The site on this bacterial target, a large polyvalent protein associated domain-containing protein, poses a problem of mixed chemistry. Nonpolar helix and loop surfaces lie beside strands bearing both acidic and basic side chains, so a binder must cover the former without burying unpaired charges on the latter. All structures and binding outcomes described here come from prediction rather than measurement.

Target sequence: MTQEISMGVQAQIAEIVQQFNETAFRYSMCRYVPRFEGAYLYLDRHDQGRVDPIVRLRWTGDMAGWECEIFRYSSERYESGESLFPESALIDGTVEGAMQAGLQAYPI

Starting antibody Fv: VH: EVQLVQSGAEVKKPGESLRISCKGSGYIFILSHITWVRQMPGKGLEWMGRIFPLFDGTNYSPSFQGHVTISADKSISTAYLQWSSLKASDTAMYYCARPDIRRYMALAYWGQGTLVTVSS VL: DIQMTQSPSSLSASVGDRVTITCRASQSIDKALNWYQQKPGKAPKLLIYAANKLESGVPSRFSGSGSGTDFTLTISSLQPEDFATYYCQQNYDWPPWTFGQGTKVEIK

In silico complex, binder last:
């Protein structure tokens, strides 16, 4: 059964993303911007008019159970974060962990 | 205007410790990698490892794991490469470099290099 | 770990010659292949990234091609300032992001 991301979950994600942007990017114009498509949350980085794909998360019904994919620039496709970064503690099923993993993989 | 400025050349003896530095400016230091690259005299480039200062996340090439330490001091925008006990085989040029996501993480910016000479 | 093998290790050429340098990866790396130029006493300089994308300020006589395991750097008409050592480097997925051994291009 495919679940869309509810408006309530979207509001929680907006708050999580805002908090991340206000801390990790405190002195930067760079921001994660959430985009919702069906069961997917896309977190792109916006920096002075440039938009870079970074991570995509699939909703599984659990705020600690997001399936994280990281954009692989060499193939221009989203791939499992665990395949790209084996043993990364940052990919922990949370939106916060995914943003941290994406930032470590693709710094600004 | 991105700049990576490395510490000066070093002449050391085997068994001595050493820490060399790479200071980044013109960008937000904690939000990018610093990569270390070795070039032995007359030889090619070797990827040693990198640090992401915001999370202190390090990765090492297996050839260098346990032989060097990569670290950073975020308060002064400086990355370090250090040895607890130098060997003559550590004689090389050492570069720091920084990737750029707009170049698909290729190493777009390089320091000037630090020559380390280890001889008895 | 991914081994990168460059060929040739050195070559002699005249101004105006077409020069071709090859790089082979021990496994598929998609287009995660970069080329650097290094002159004596200088740091390496990025020429080409993502196999075929030219870095800003690099002359159009430089080009890159390939995908998967086999990659080529071409200088269509060698100029005096192109006598240098050229390195390929893979940056596929997970470190270490290894270099080829280099190709020295010398004046004939």
């Amino acid at each position: 059964m495919t679940q869309e991301i509810s408006m309530g979950v979207q509001a929680q994600i907006a708050e999580i993303v805002q908090q991340f942007n206000e801390t990790a990017f405190r002195y930067s114009m760079c921001r994660y911007v959430p985009r919702f498509e069906g069961a997917y949350l896309y977190l792109d980085r916006h920096d002075q008019g440039r938009v870079d794909p970074i991570v995509r998360l699939r909703w599984t019904g659990d705020m600690a159970g997001w399936e994280c994919e990281i954009f692989r620039y060499s193939s221009e496709r989203y791939e499992s974060g665990e395949s790209l970064f084996p043993e990364s503690a940052l990919i922990d099923g949370t939106v916060e962990g995914a943003m941290q993993a994406g930032l470590q993989a693709y710094p600004i | 205007e991105v700049q990576l400025v490395q510490s000066g050349a070093e002449v050391k003896k085997p068994g001595e410790s050493l820490r060399i530095s790479c200071k980044g400016s013109g960008y937000i230091f904690i939000l990018s990698h610093i990569t270390w690259v070795r070039q032995m005299p007359g030889k090619g480039l070797e990827w040693m490892g990198r640090i992401f200062p915001l999370f202190d996340g390090t990765n090492y090439s297996p050839s260098f794991q346990g032989h060097v330490t990569i670290s950073a001091d975020k308060s002064i925008s400086t990355a370090y490469l250090q040895w607890s006990s130098l060997k003559a085989s550590d004689t090389a040029m050492y570069y720091c470099a920084r990737p750029d996501i707009r170049r698909y993480m290729a190493l777009a910016y390089w320091g000037q290099g630090t020559l380390v000479t280890v001889s008895s | 770990d991914i081994q990168m093998t460059q060929s040739p290790s050195s070559l002699s050429a005249s101004v105006g010659d077409r020069v071709t340098i090859t790089c082979r990866a021990s496994q598929s790396i998609d287009k995660a292949l970069n080329w650097y130029q290094q002159k004596p006493g200088k740091a390496p300089k990025l020429l080409i990234y993502a196999a075929n994308k030219l870095e800003s300020g690099v002359p159009s006589r430089f080009s890159g091609s390939g995908s998967g395991t086999d990659f080529t750097l071409t200088i269509s008409s060698l100029q005096p300032e192109d006598f240098a050592t050229y390195y390929c480097q893979q940056n596929y997925d997970w470190p270490p992001w290894t270099f080829g051994q280099g190709t020295k291009v010398e004046i004939k």

Numbering is sequential along each chain. Binder residues are marked HC (heavy chain) or LC (light chain), and unmarked residues belong to the target. Each mutant is built on, and compared with, the best design so far, called the incumbent.

The first mutant, HC Phe52→Ile, replaces a CDR-H2 ring that rests on Leu103, Gln104 and Pro107. With this substitution, the modelled complex seems more loosely bound. Isoleucine keeps only the Gln104 contact, which suggests that a broad ring is needed to span the helix and the adjoining proline. The starting design remains the incumbent.

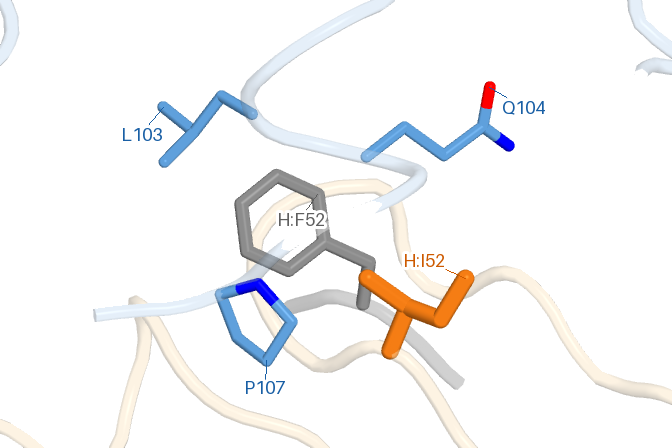
HC Phe52→Ile beside Leu103, Gln104 and Pro107, with the old side chain in gray, the new one in orange and target residues in blue. Here and below, any dashes link polar atoms that lie close in one sampled model; the discussion ignores those that don't recur across predictions.

LC Asp30→Ile + Tyr92→Ile removes two partners of Arg72: a CDR-L1 salt bridge from a residue that also touches Ser74, and a CDR-L3 hydrogen bond. The pair produces no net change in predicted binding and is not kept. LC Ile30 lies against Ser74 and Ser75, while LC Ile92 only grazes the target. The lost polar bonds may be worth little, or the new packing may offset them.

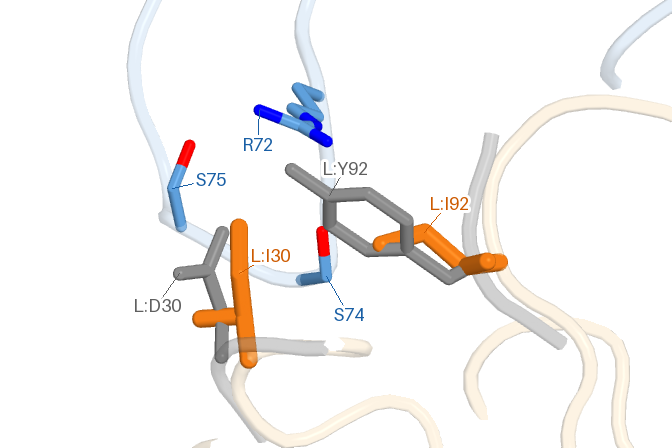
LC Asp30→Ile + Tyr92→Ile with Arg72, Ser74 and Ser75.

HC His33→Ile changes a CDR-H1 residue that hydrogen-bonds to the Gln104 backbone and touches Pro107. It is predicted to leave binding about the same, and the incumbent stands. Isoleucine retains the proline contact without the hydrogen bond, so that bond appears dispensable, although small contact shifts elsewhere may compensate.

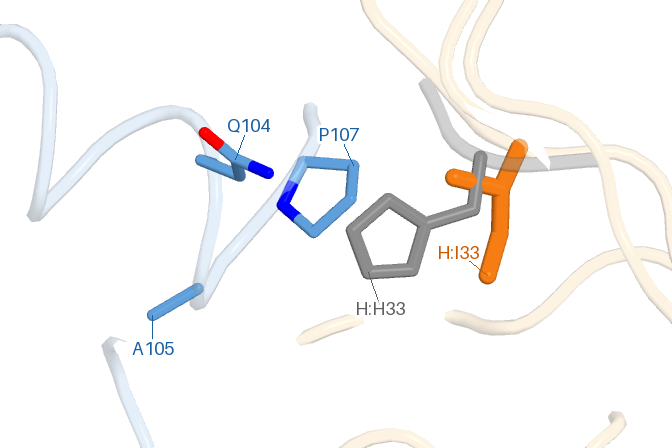
HC His33→Ile with Gln104, Ala105 and Pro107.

HC Phe55→His alters a CDR-H2 ring lying against Gln100 and Gln104. The modelled complex seems just as tightly bound, and the substitution is not adopted. Histidine contacts and hydrogen-bonds to Gln100, suggesting that these glutamines accept a polar neighbor as readily as a nonpolar one.

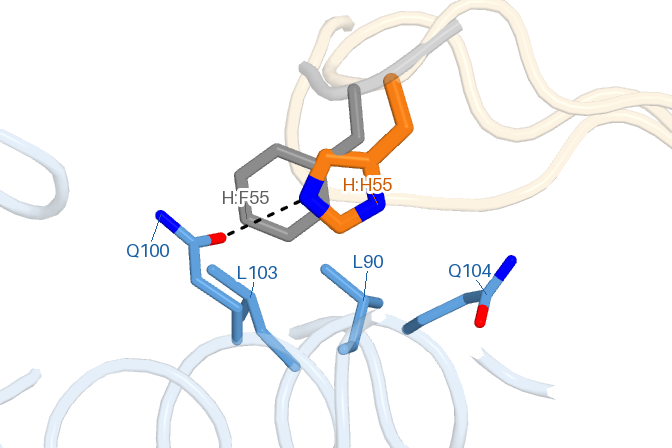
HC Phe55→His with Leu90, Gln100, Leu103 and Gln104.

HC Leu54→Phe enlarges a CDR-H2 side chain that scarcely reaches Ala24 and Leu103. Introduced into the incumbent, it produces a gain in predicted binding and is carried forward. The ring now sits against both residues, probably burying nonpolar helix surface that leucine leaves exposed.

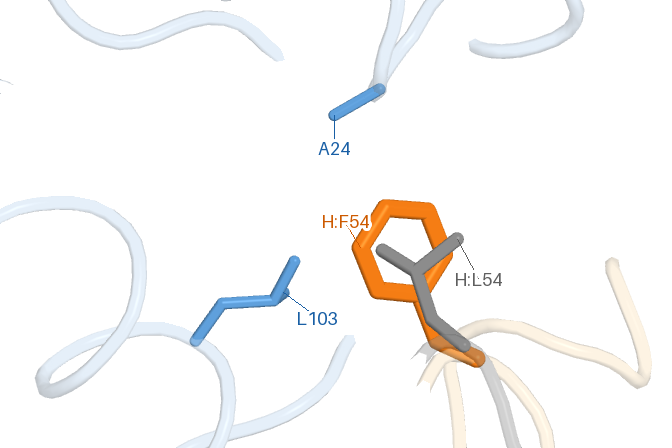
HC Leu54→Phe with Ala24 and Leu103.

In HC Tyr104→Trp + LC Asp93→Phe, the original CDR-H3 tyrosine touches Tyr73 and hydrogen-bonds to Glu76, while the CDR-L3 aspartate pairs with Arg72 and touches Leu84. The mutant is predicted to bind about as well as the incumbent and is set aside. Tryptophan covers Tyr73 and Ser74, and phenylalanine meets Arg72, Glu79 and Leu84. The added packing may only balance the lost polar bonds, which include the salt bridge from LC Asp30 to Arg72.

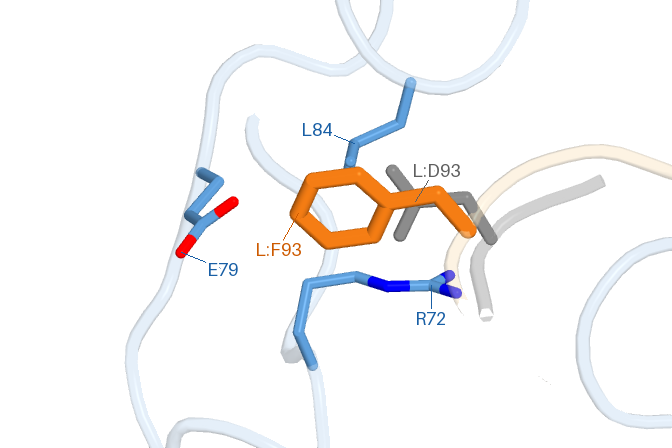
LC Asp93→Phe with Arg72, Glu79 and Leu84.

HC Leu31→Thr shortens a CDR-H1 residue that nestles against Phe25, Leu103 and Ile108 and shares a backbone hydrogen bond with Ile108. The modelled complex seems far more loosely bound, and the mutant is dropped. No reliable binding arrangement emerges, so new contacts cannot be described. A small polar side chain is presumably a poor fit for this hydrophobic cluster.

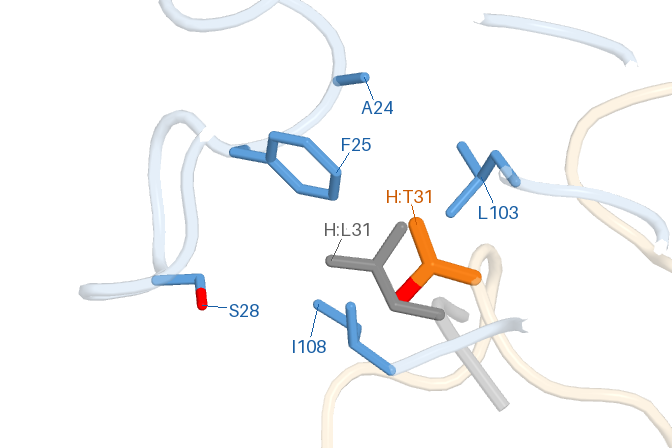
HC Leu31→Thr with Ala24, Phe25, Ser28, Leu103 and Ile108.

HC Arg50→Gly + Tyr104→Phe removes a CDR-H2 side chain that just brushes Gln104, along with the hydroxyl that bonds to Glu76 from the ring on Tyr73. The pair produces a large loss in predicted binding and is rejected. The binder again cannot be placed with confidence. Because the tryptophan mutant tolerates losing the Glu76 bond, HC Arg50 may be supporting the binder's own loops, but neither substitution is tested alone.

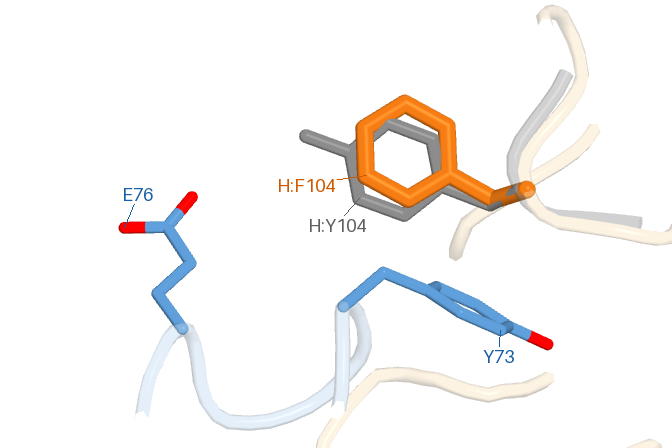
HC Tyr104→Phe with Tyr73 and Glu76.

HC Arg102→Gly deletes a CDR-H3 side chain that forms salt bridges with Asp47 and Asp52 while lying against the target's Arg50. Binding is predicted to be essentially unchanged, and the incumbent stays. Glycine makes only marginal contact with Arg50. Attraction to the aspartates may be largely cancelled by repulsion from that like charge and the cost of shedding water.

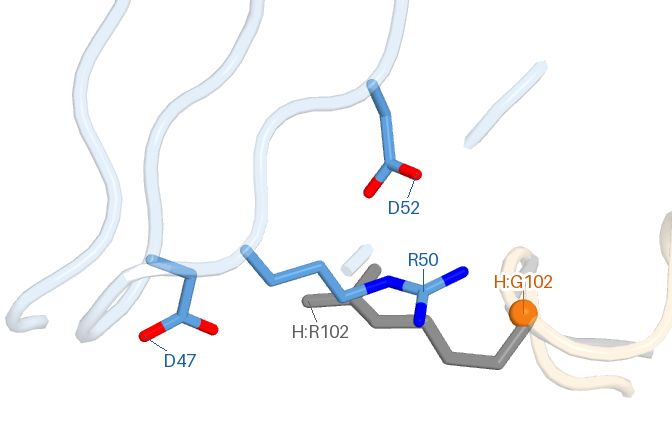
HC Arg102→Gly with Asp47, Arg50 and Asp52.

HC Ile101→Phe changes a CDR-H3 residue set against Asp52, Tyr73 and Tyr106. The modelled complex seems more tightly bound, and this mutant becomes the incumbent. Phenylalanine has the same partners but probably fits better between the tyrosines. The predicted gain comes despite the loss of the Glu76 hydrogen bond and the LC Asp30 salt bridge.

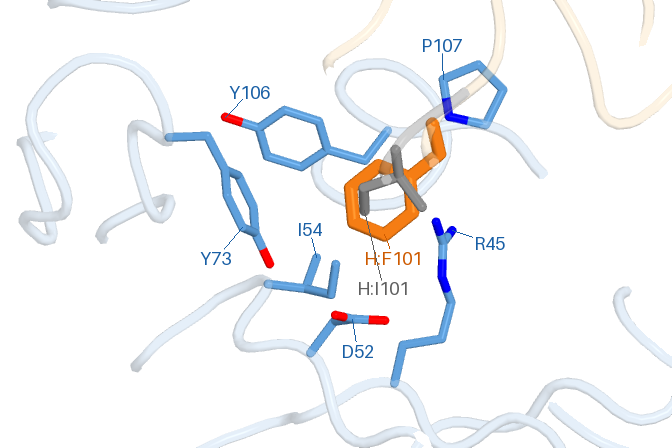
HC Ile101→Phe with Arg45, Asp52, Ile54, Tyr73, Tyr106 and Pro107.

HC Arg50→Lys + Arg98→His replaces the arginine that skims Gln104 and another, in CDR-H3, that hydrogen-bonds to the Ile108 backbone. Together they produce a large loss in predicted binding and are discarded. Neither new residue holds a stable contact with the target. The lost bond or altered loop support could be responsible, and the two substitutions cannot be separated.

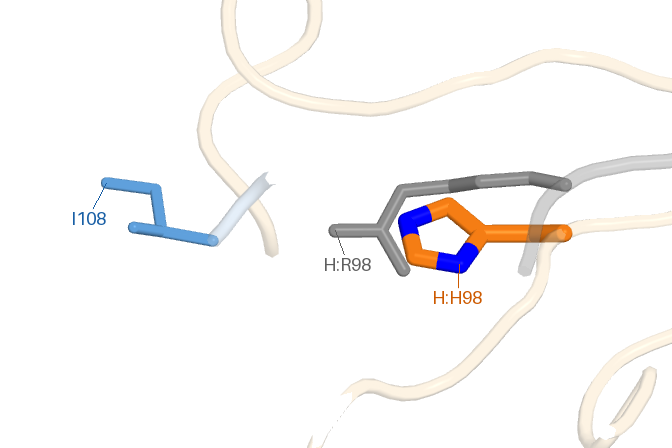
HC Arg98→His with Ile108.

HC Phe55→Asn + Gly57→Ile alters the CDR-H2 ring that now touches Leu90, Gln100 and Gln104, plus a glycine with no lasting target contact. The pair is predicted to make a better binder and is carried forward. Asparagine hydrogen-bonds to Gln104, while isoleucine takes over the packing against Leu90 and Gln104. This division of polar and nonpolar roles plausibly suits the surface, though neither substitution can be credited alone.

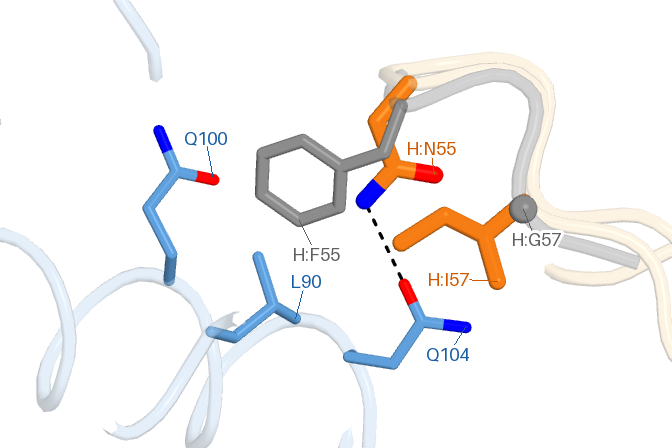
HC Phe55→Asn + Gly57→Ile with Leu90, Gln100 and Gln104.

HC Leu31→Val + Arg98→Phe changes the leucine on Phe25, Leu103 and Ile108, and an arginine that by now only grazes Ile108. The modelled complex seems far more loosely bound, so the incumbent stands. Valine keeps the backbone hydrogen bond but trades Phe25 for Ala24, and phenylalanine makes no steady contact. HC Phe52 also loses Pro107, and HC Phe54 slips off Leu103. As with threonine, a short, β-branched residue may seat CDR-H1 poorly, but the arginine replacement could also contribute.

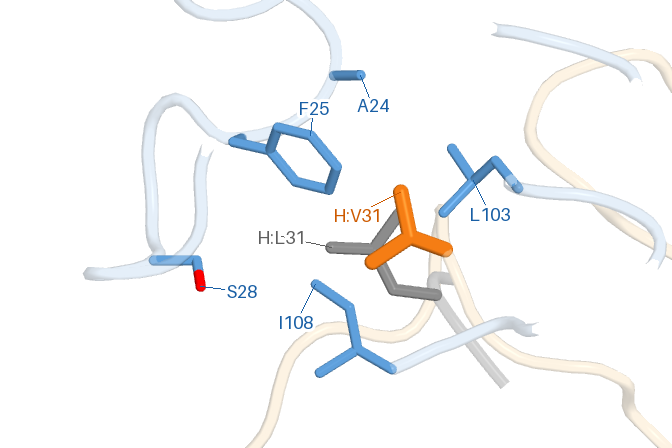
HC Leu31→Val with Ala24, Phe25, Ser28, Leu103 and Ile108.

HC Phe101→Tyr adds a hydroxyl to the ring now contacting Asp52, Ile54, Tyr73 and Tyr106. It produces a loss in predicted binding and is not kept. Tyrosine hydrogen-bonds to Asp52 but leaves the other three residues, suggesting that satisfying the hydroxyl draws the ring out of a more valuable packing position.

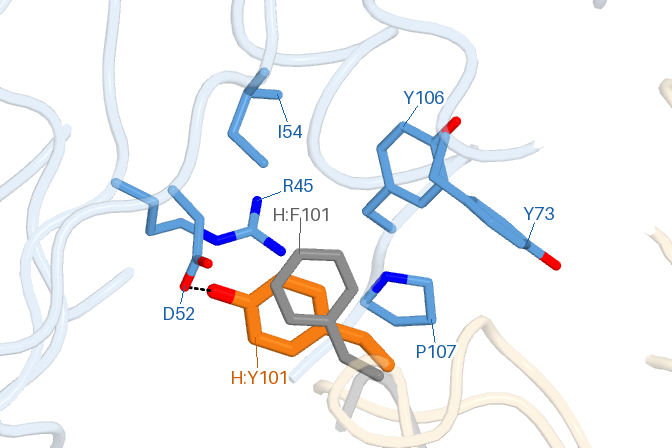
HC Phe101→Tyr with Arg45, Asp52, Ile54, Tyr73, Tyr106 and Pro107.

LC Lys31→Thr + Tyr92→Glu replaces a CDR-L1 lysine that hardly touches Ser74 and the tyrosine bonded to Arg72. The pair is predicted to leave binding much as it is and is not adopted. Threonine hydrogen-bonds to the Ser74 backbone, and glutamate pairs with Arg72 and bonds to Ser74. LC Asp30 swaps its own Ser74 bond for a salt bridge to Arg72. These polar interactions probably do little more than replace earlier bonds and those to water.

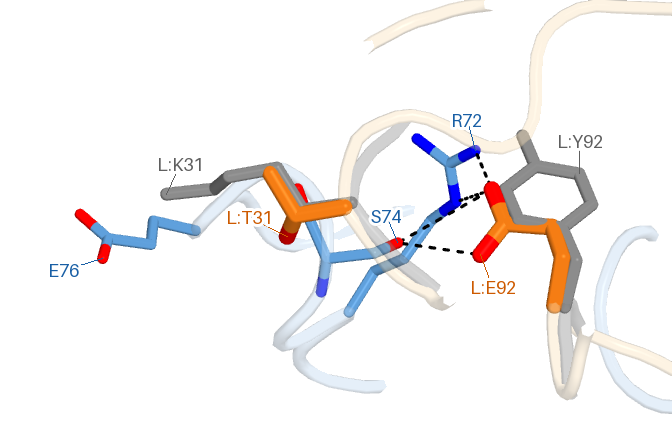
LC Lys31→Thr + Tyr92→Glu with Arg72, Ser74 and Glu76.

The best design overall carries HC Leu54→Phe + Phe55→Asn + Gly57→Ile + Ile101→Phe. It is predicted to bind far better than the starting design, with a confidently modelled interface.

Final design: VH: EVQLVQSGAEVKKPGESLRISCKGSGYIFILSHITWVRQMPGKGLEWMGRIFPFNDITNYSPSFQGHVTISADKSISTAYLQWSSLKASDTAMYYCARPDFRRYMALAYWGQGTLVTVSS VL: DIQMTQSPSSLSASVGDRVTITCRASQSIDKALNWYQQKPGKAPKLLIYAANKLESGVPSRFSGSGSGTDFTLTISSLQPEDFATYYCQQNYDWPPWTFGQGTKVEIK

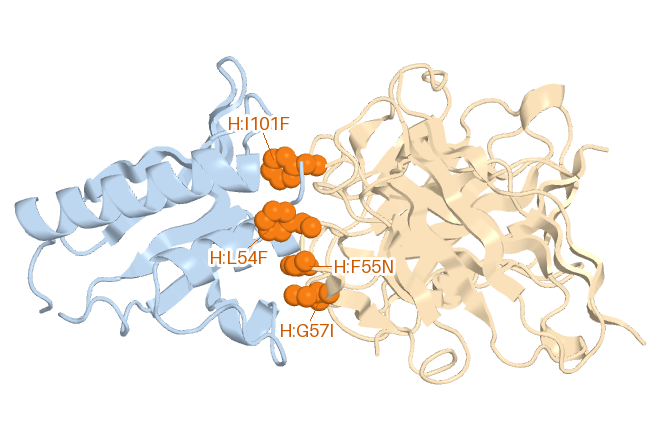
The whole final complex, with the target in pale blue, the binder in pale orange and side chains that differ from the start as orange spheres.

For this target, the predictions favor an interface carried by nonpolar heavy-chain packing. They favor leucine at HC 31 against Phe25, Leu103 and Ile108, and phenylalanine at HC 52 across Leu103, Gln104 and Pro107, at HC 54 on Ala24 and Leu103, and at HC 101 between Tyr73 and Tyr106. Asparagine at HC 55 with isoleucine at HC 57 suits Gln104 and Leu90. HC His33, HC Arg102 and the light-chain residues around Arg72 tolerate the changes tried, with no predicted gain. The predictions argue against shrinking HC 31 or HC 52 and against a hydroxyl at HC 101. They also favor retaining HC Arg50 and HC Arg98, since every mutant replacing either fares far worse, although always with another substitution present.